Designing a nanobody against a DUF3024 domain-containing protein

The target is a DUF3024 domain-containing protein from the Patescibacteria group.

Target sequence: MDNKEQEKVINQIEKFFEVPERVADKIKIIAEKVRGGYVLIETRPRWDGSAGPWTKHPIAKIVFHNPLQEWRVYWMRASGKWWFYGQYKTFNKVLKIIDEDKDGCFWG

Starting nanobody, numbered sequentially along the chain: EVQLVESGGGLVQAGGSLRLSCAASGSIYDYREMGWYRQAPGKQRVVVASIYRRGIIDYSNSVKGRFTISRDNAKNTVYLQMNSLKPEDTAVYYCWLSESQGKDYWGQGTQVTVSS

In silico complex, binder last:
């Protein structure tokens, strides 16, 4: 996937998870490219109010598996390690699964 | 289709407290945002307090430090603890949930009247 397609996917993720204006000063969702996929990152202002970059907390990793033509989703456990969550045929389904978070793995 | 039922409103003296509850007919866990609006006589309905996803809480400036929003996912209930009530808090209070797809659900409202 070339750099233009990666930027398009990042923009798609960040638009999909755009937060309401009333909370935009408290939380923002960004995406970063990794080998084979993307990581969704929750960012928040520093807890002590100090100036500087917002804190980053990875919440989901999305990897495309070429041999099976499927998207694989991982979540971050307390150990700091990625654990397999599920596999899906479409990227849109992946975004919806993460957004809905029926099992409480990604957002809380 | 979720149904929302507010309770806990009533008449209270200035300086008093009330706790509003909003019981949902189904799981509230899946909703992107939830909270409370109020509408004073002759005024527009305005946000009072909200919870976004992972417990990102926002309050209107007029209620900060006096009101506390919370939720109980096991009971499918959203709460608003209202302390240090003032006559200007008099309004109909509405529970609200927002889906990830942008659809909103509203309760029928509960009257809160604060007398001096």
């Amino acid at each position: 996937m070339d750099n233009k397609e990666q930027e398009k996917v990042i923009n798609q993720i960040e638009k999909f998870f755009e937060v309401p204006e009333r909370v935009a000063d408290k939380i923002k969702i960004i995406a970063e490219k990794v080998r084979g996929g993307y990581v969704l990152i929750e960012t928040r202002p520093r807890w002590d109010g100090s100036a500087g970059p917002w804190t980053k907390h990875p919440i989901a990793k999305i990897v495309f598996h070429n041999p099976l033509q499927e998207w694989r989703v991982y979540w971050m456990r307390a150990s700091g390690k990625w654990w397999f969550y599920g596999q899906y045929k479409t990227f849109n389904k992946v975004l919806k699964i993460i957004d809905e978070d029926k099992d409480g793995c990604f957002w809380g | 289709e979720v149904q929302l039922v507010e309770s806990g409103g009533g008449l209270v003296q200035a300086g008093g407290s009330l706790r509003l509850s909003c019981a949902a007919s189904g799981s509230i866990y899946d909703y992107r945002e939830m909270g409370w609006y109020r509408q004073a006589p002759g005024k527009q309905r305005v946000v009072v307090a909200s919870i976004y996803r992972r417990g990102i809480i926002d309050y209107s400036n007029s209620v900060k430090g006096r009101f506390t929003i919370s939720r109980d996912n096991a009971k499918n209930t959203v709460y608003l603890q209202m302390n240090s009530l003032k006559p200007e808090d008099t309004a109909v209070y509405y529970c609200w949930l927002s889906e990830s797809q942008g659809k909103d659900y509203w309760g029928q409202g509960t009257q809160v009247t604060v007398s001096s």

All structures and changes in binding described here were predicted by computation, and none was confirmed by measurement.

The first mutant, R53E in CDR2, ranked worse than the starting design, which remained the template. The nanobody's R53 had formed a salt bridge with target D99, hydrogen-bonded to its backbone and rested against target W107. The mutant could not be placed reliably on the target, plausibly because glutamate would bring a negative charge up to an aspartate.

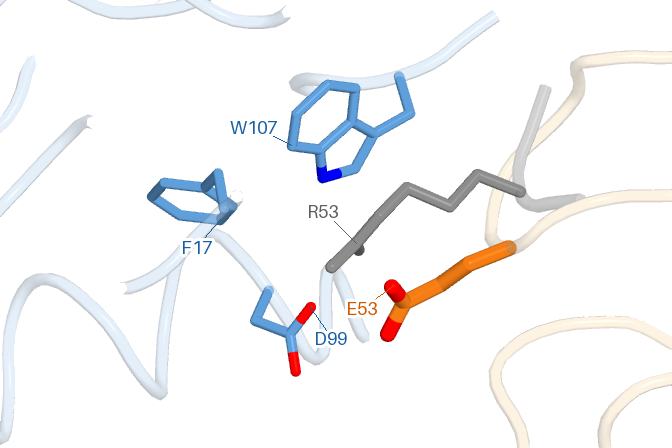
R53E near target F17, D99 and W107, with the old side chain in gray, the new one in orange and target residues in blue. Only one of the repeated predictions is pictured each time, with dashes for its possible hydrogen bonds; a bond that most other predictions lack is treated as absent in the text.

D30Q/R53A also came out behind in the prediction. In the template, D30 of CDR1 lay against target K102, while the mutant's binding position was uncertain. Alanine cannot supply the arginine's salt bridge, a likely cost, although the effects of the two substitutions could not be separated.

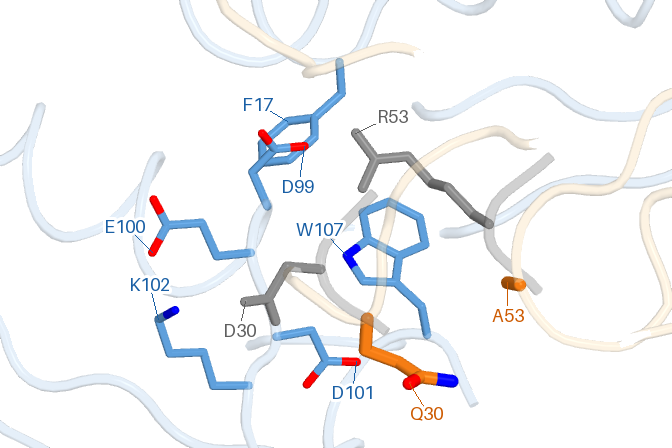
D30Q/R53A, laid onto the earlier design's pose, near target D99, K102 and W107.

Y52W, in CDR2, was predicted to impair binding. The tyrosine had sat against target V19, P20 and V23, a nonpolar patch well suited to an aromatic ring. Tryptophan gave no dependable model of the complex, so aromatic character alone seemed insufficient; its larger ring may not have fitted.

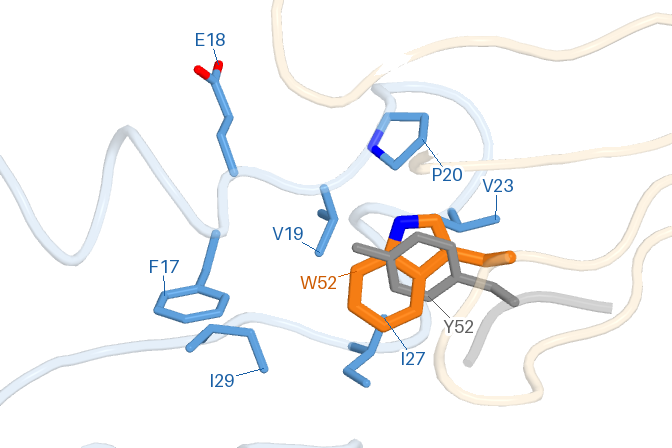
Y52W beside target V19, P20, V23 and I27.

D58S, also in CDR2, ranked better and became the template. The aspartate had formed a salt bridge with target K26, whereas serine only brushed target R22, V23 and K26. These contacts did not explain the gain. In general, though, an exposed salt bridge can be worth little, because both charges must give up some contact with water to form it.

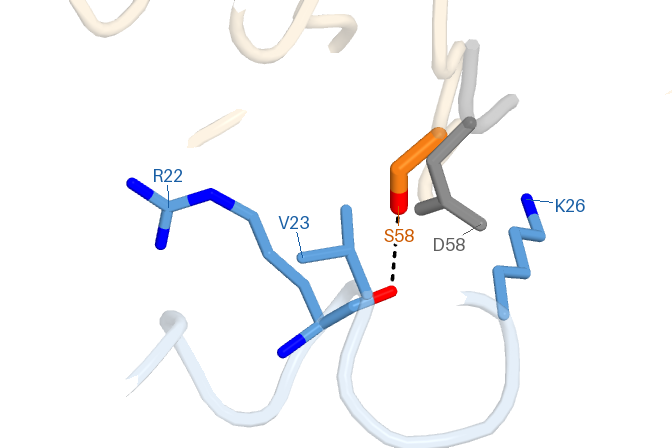
D58S beside target R22, V23 and K26.

Y52D fell far behind the new template in the prediction. Here the tyrosine had covered target V19, P20, V23 and I27, and with aspartate no convincing arrangement emerged. A short, charged side chain would probably leave much of that surface uncovered and be costly to bury against it.

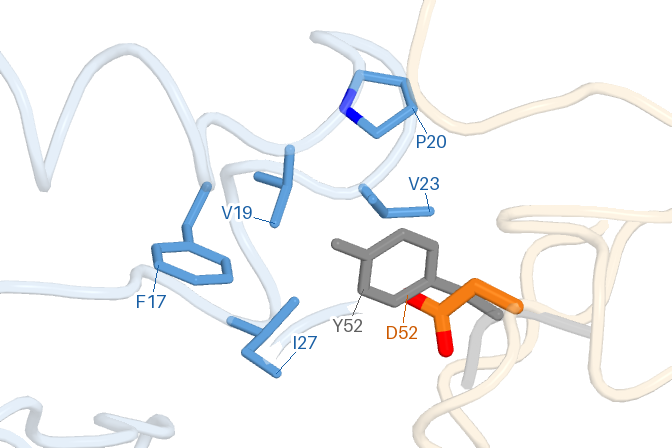
Y52D beside target V19, P20, V23 and I27.

S50R, in CDR2, was predicted to destabilize the complex greatly. Serine had only grazed target R22, and the mutant had no well-defined position on the target. An arginine here may have been too large, and would also have put a positive charge near that of R22.

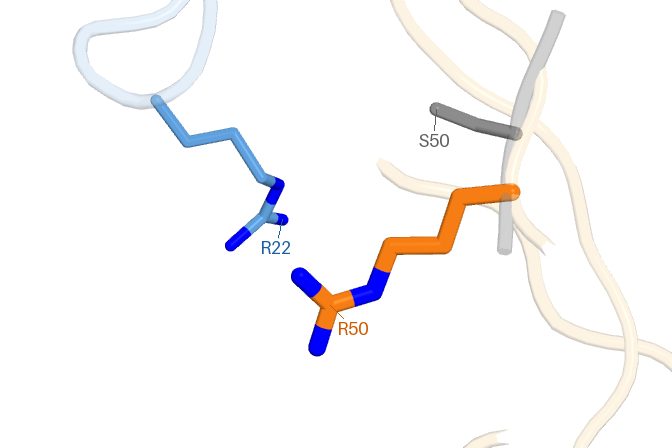
S50R near target R22.

D30E/S100I ranked worse. The nanobody's residue 30 traded its contact with target K102 for a faint one with target D99 and E100. In CDR3, S100 had touched and hydrogen-bonded to target D99; isoleucine lay against D99 and E100 but could not make that side-chain bond. Either an added carboxylate or a greasy group could have been unwelcome beside these acidic residues.

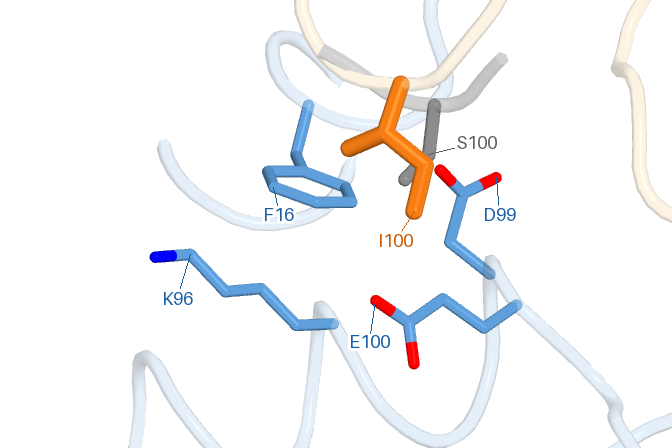
S100I, from the D30E/S100I mutant, near target K96, D99 and E100.

D30T came out ahead in the prediction and was carried forward alongside D58S. Where aspartate had leaned on target K102, threonine made only light contact along the target loop from D99 to K102. Since D99, E100 and D101 in that stretch are all acidic, removing a negative charge may have mattered more than any new contact.

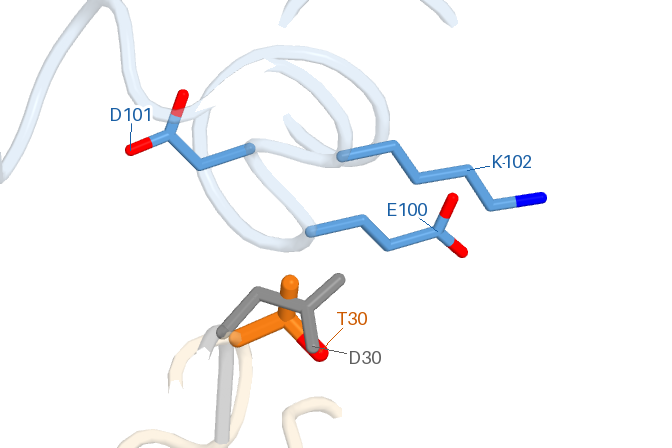
D30T beside target E100, D101 and K102.

R32N/Q101Y was predicted to impair binding severely. In CDR1, R32 had hydrogen-bonded to the backbone of target F16 and formed a salt bridge with target D99, but asparagine kept no consistent contact. In CDR3, tyrosine retained Q101's contact with target F16 and also reached target K96.

Elsewhere, nanobody Y37 gained a hydrogen bond to target R22 and nanobody Y52 touched target I27, while nanobody S100 no longer rested on target D99. The additions evidently did not compensate, though neither substitution could be blamed alone.

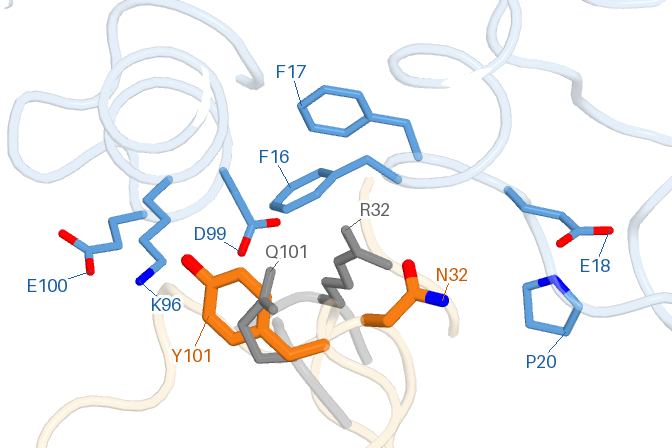
R32N/Q101Y near target F16, K96 and D99.

Y52N/R54Y ranked far worse. In CDR2, R54 had lain against target E42 and W107, with a salt bridge to E42 and a hydrogen bond to the W107 backbone, but close to the like charge of target R44. The mutant could not be docked with confidence. Losing the Y52 ring from target V19, P20 and V23 might have been enough, so this said little about position 54.

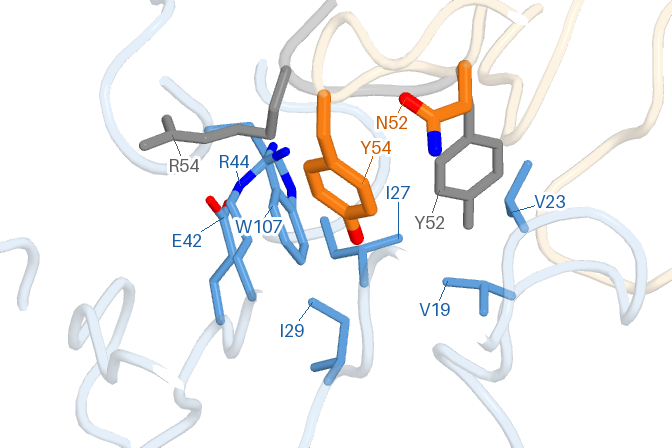
Y52N/R54Y near target V19, V23, E42, R44 and W107.

With R54F/I56H, the design again came out far behind in the prediction. The nanobody's I56, in CDR2, had nestled against target V23, K26 and I27, and the mutant's placement was unresolved. Histidine may have been too polar for that largely nonpolar surface, or phenylalanine may have fitted poorly beside target E42 and W107.

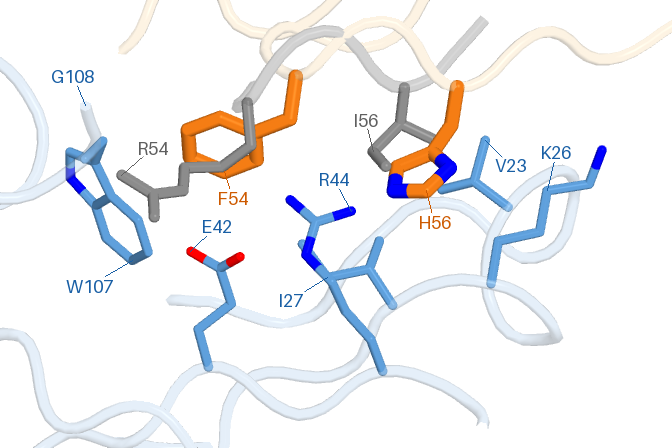
R54F/I56H near target V23, K26, I27, E42 and W107.

S50F was predicted to destabilize the complex substantially. Phenylalanine pressed against target R22 and V23, where serine had hardly reached R22. However, nanobody S58 lost its contact with target R22, and nanobody S100 no longer lay against target D99. Together with S50R, this suggested that bulk at position 50 disturbs the surrounding fit, even when it adds contact locally.

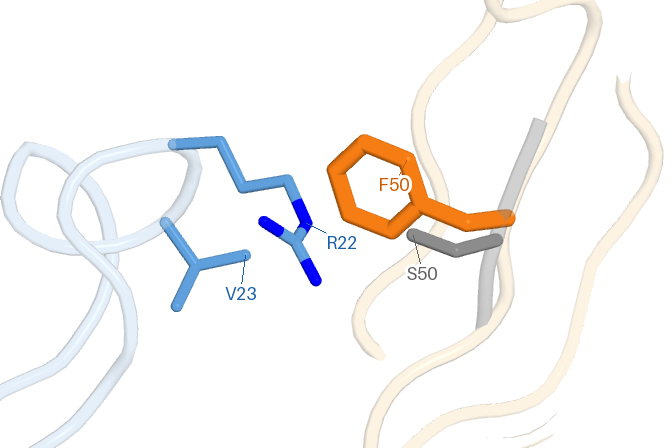
S50F beside target R22 and V23.

Y52V ranked far worse and yielded no trustworthy model of the complex. Valine is hydrophobic, but it was probably too short to cover target V19, P20 and V23 as tyrosine had. With larger, smaller and charged replacements all behind, the patch appeared to need tyrosine's particular size and shape.

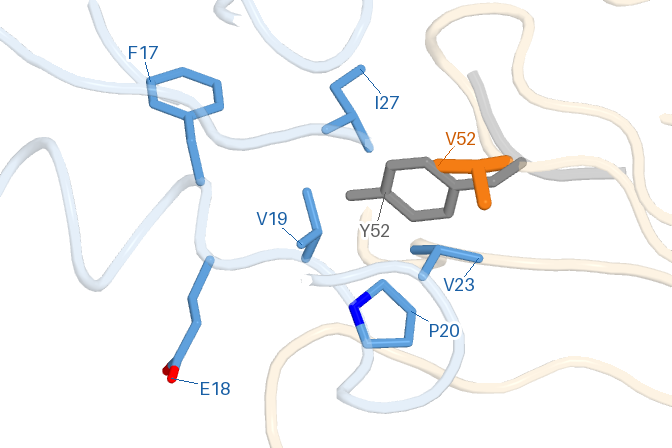
Y52V beside target V19, P20 and V23.

R54G left predicted binding about the same, and the template was kept. The arginine's contacts with target E42 and W107 disappeared, and the glycine backbone hydrogen-bonded to target R44. Nanobody Q101 also lost touch with target F16. That a whole side chain could go at no net cost suggested that its attraction to E42 had been offset by repulsion from R44.

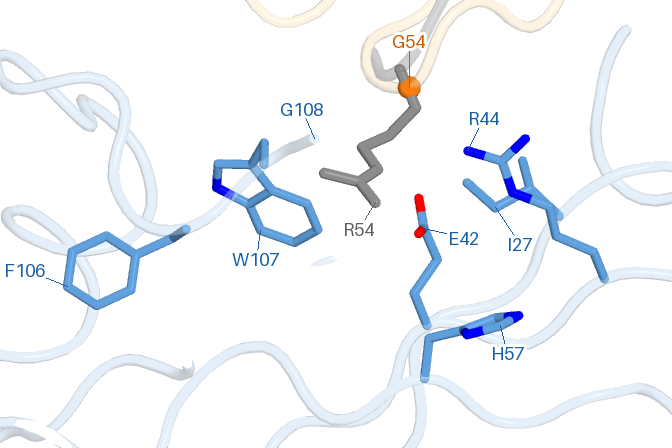
R54G near target E42, R44 and W107.

R32H came out behind in the prediction. Histidine hydrogen-bonded to target D99, but lacked the arginine's salt bridge there and its bond to the target F16 backbone. Nanobody Y52 gained contact with target I27, and nanobody S58 exchanged its close fit against target R22 for a hydrogen bond to that residue's backbone. In CDR3, S100 and Q101 stopped resting on target D99 and F16, respectively. A shorter, mostly neutral residue seemed to support this region less well.

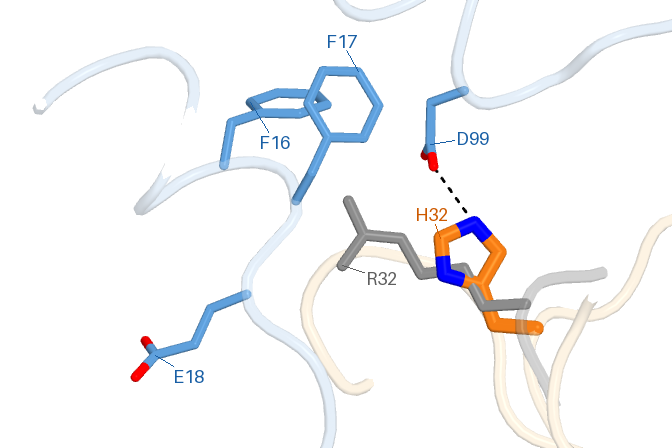
R32H near target F16 and D99.

R53M/S100D was predicted to impair binding greatly, and its position on the target was indeterminate. Both original residues had hydrogen-bonded to target D99. Methionine could in principle still lie against target W107 but offers no salt bridge, while aspartate would bring a like charge toward D99. Either change could have contributed.

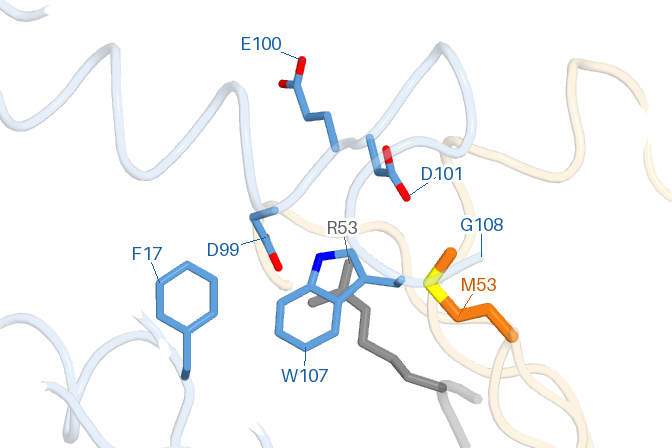
R53M/S100D, laid onto the earlier design's pose, near target D99, E100 and W107.

R53H ranked far worse, again without a reliable bound structure. Histidine probably lacked both the reach and the steady positive charge with which arginine had engaged target D99 while lying against target W107. This was consistent with every other mutant that removed R53.

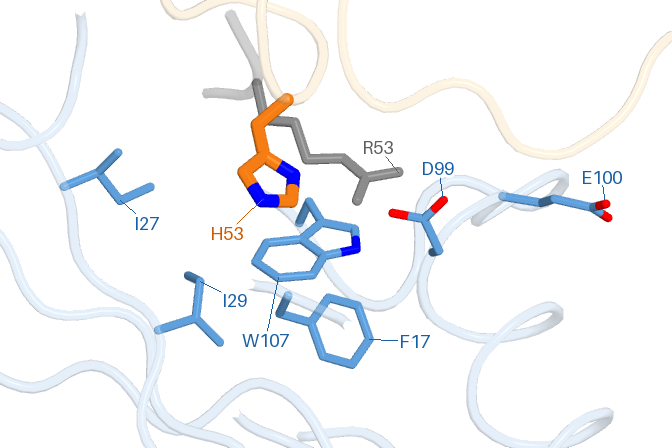
R53H near target F17, D99 and W107.

R54L/G102D was predicted to improve binding and became the template. Leucine kept contact with target E42 and W107, and its backbone hydrogen-bonded to target R44. It gave up the arginine's salt bridge and bond to W107, but also the like charge near R44. Residue 102, in CDR3, made no lasting target contact as either glycine or aspartate. Leucine thus offered the more visible explanation, but it was never tried alone.

The wider interface shifted too. Framework V47 met target R22, nanobody S58 hydrogen-bonded to the R22 backbone, and nanobody S100 reached target E100. Meanwhile S100 lost its hydrogen bond to target D99, and nanobody R32 lost its bonds to target F16 and D99, so those interactions were apparently dispensable in this setting.

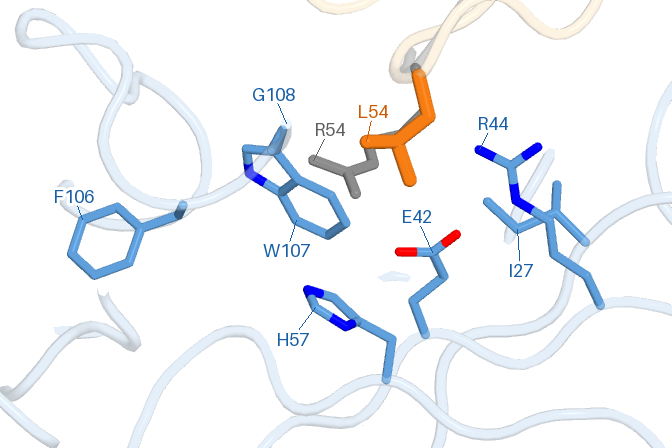
R54L, from the R54L/G102D mutant, near target E42, R44 and W107.

Q101A ranked worse than this template. Glutamine had lain against target F16 and hydrogen-bonded to its backbone; alanine kept only the main-chain hydrogen bond to target D99. Nanobody T30 gained a bond to the target D101 backbone, and nanobody R32 recovered its salt bridge with D99. However, nanobody S100 lost contact with D99, and nanobody K103 lost a salt bridge with target E100. The glutamine probably helped hold CDR3 in place.

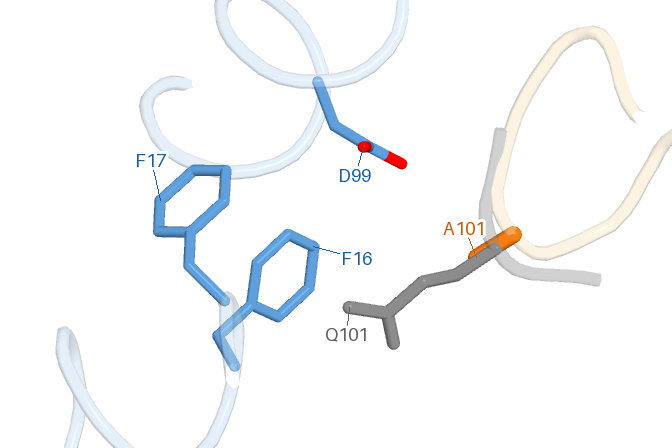
Q101A near target F16, F17 and D99.

The best design overall carried D30T/R54L/D58S/G102D. It ranked far better than the start, and its interface was predicted with moderate confidence.

Final nanobody: EVQLVESGGGLVQAGGSLRLSCAASGSIYTYREMGWYRQAPGKQRVVVASIYRLGIISYSNSVKGRFTISRDNAKNTVYLQMNSLKPEDTAVYYCWLSESQDKDYWGQGTQVTVSS

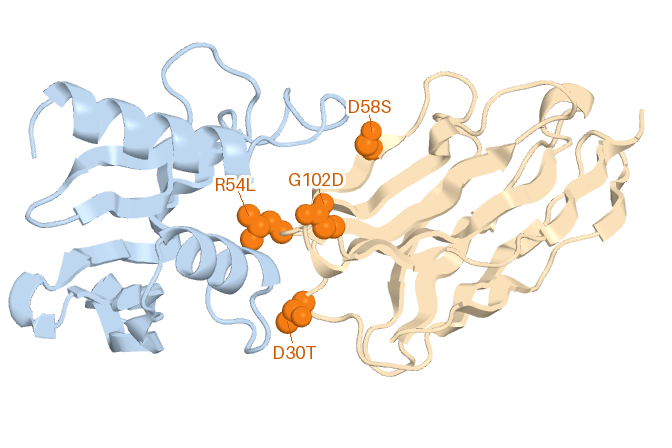
The whole final complex, with the target in pale blue, the nanobody in pale orange and the side chains that differ from the start as orange spheres.

Against this target, the predictions favor a binder built around CDR2, with tyrosine at 52 covering target V19, P20 and V23, and arginine at 53 engaging target D99 and W107. Glutamine at 101 is favored against target F16. Arginine at 32 outranked histidine, although its contacts came and went. The binder's I56 against target V23, K26 and I27, its E33 salt bridge with target R22 and its I57 backbone bond to target K26 persisted in the final model, but were not tested individually.

Around that core, the predictions favor small, neutral, polar side chains: threonine at binder position 30 beside the acidic target loop, and serine at 50 and 58 near target R22. Position 54 does not appear to need a charge, and leucine there, accompanied by D102, belonged to the best-ranked combination. The models argue against replacing binder Y52 or R53 and against adding bulk at 50. More tentatively, they discourage aromatic rings at 54 and negative charges facing target D99 and E100.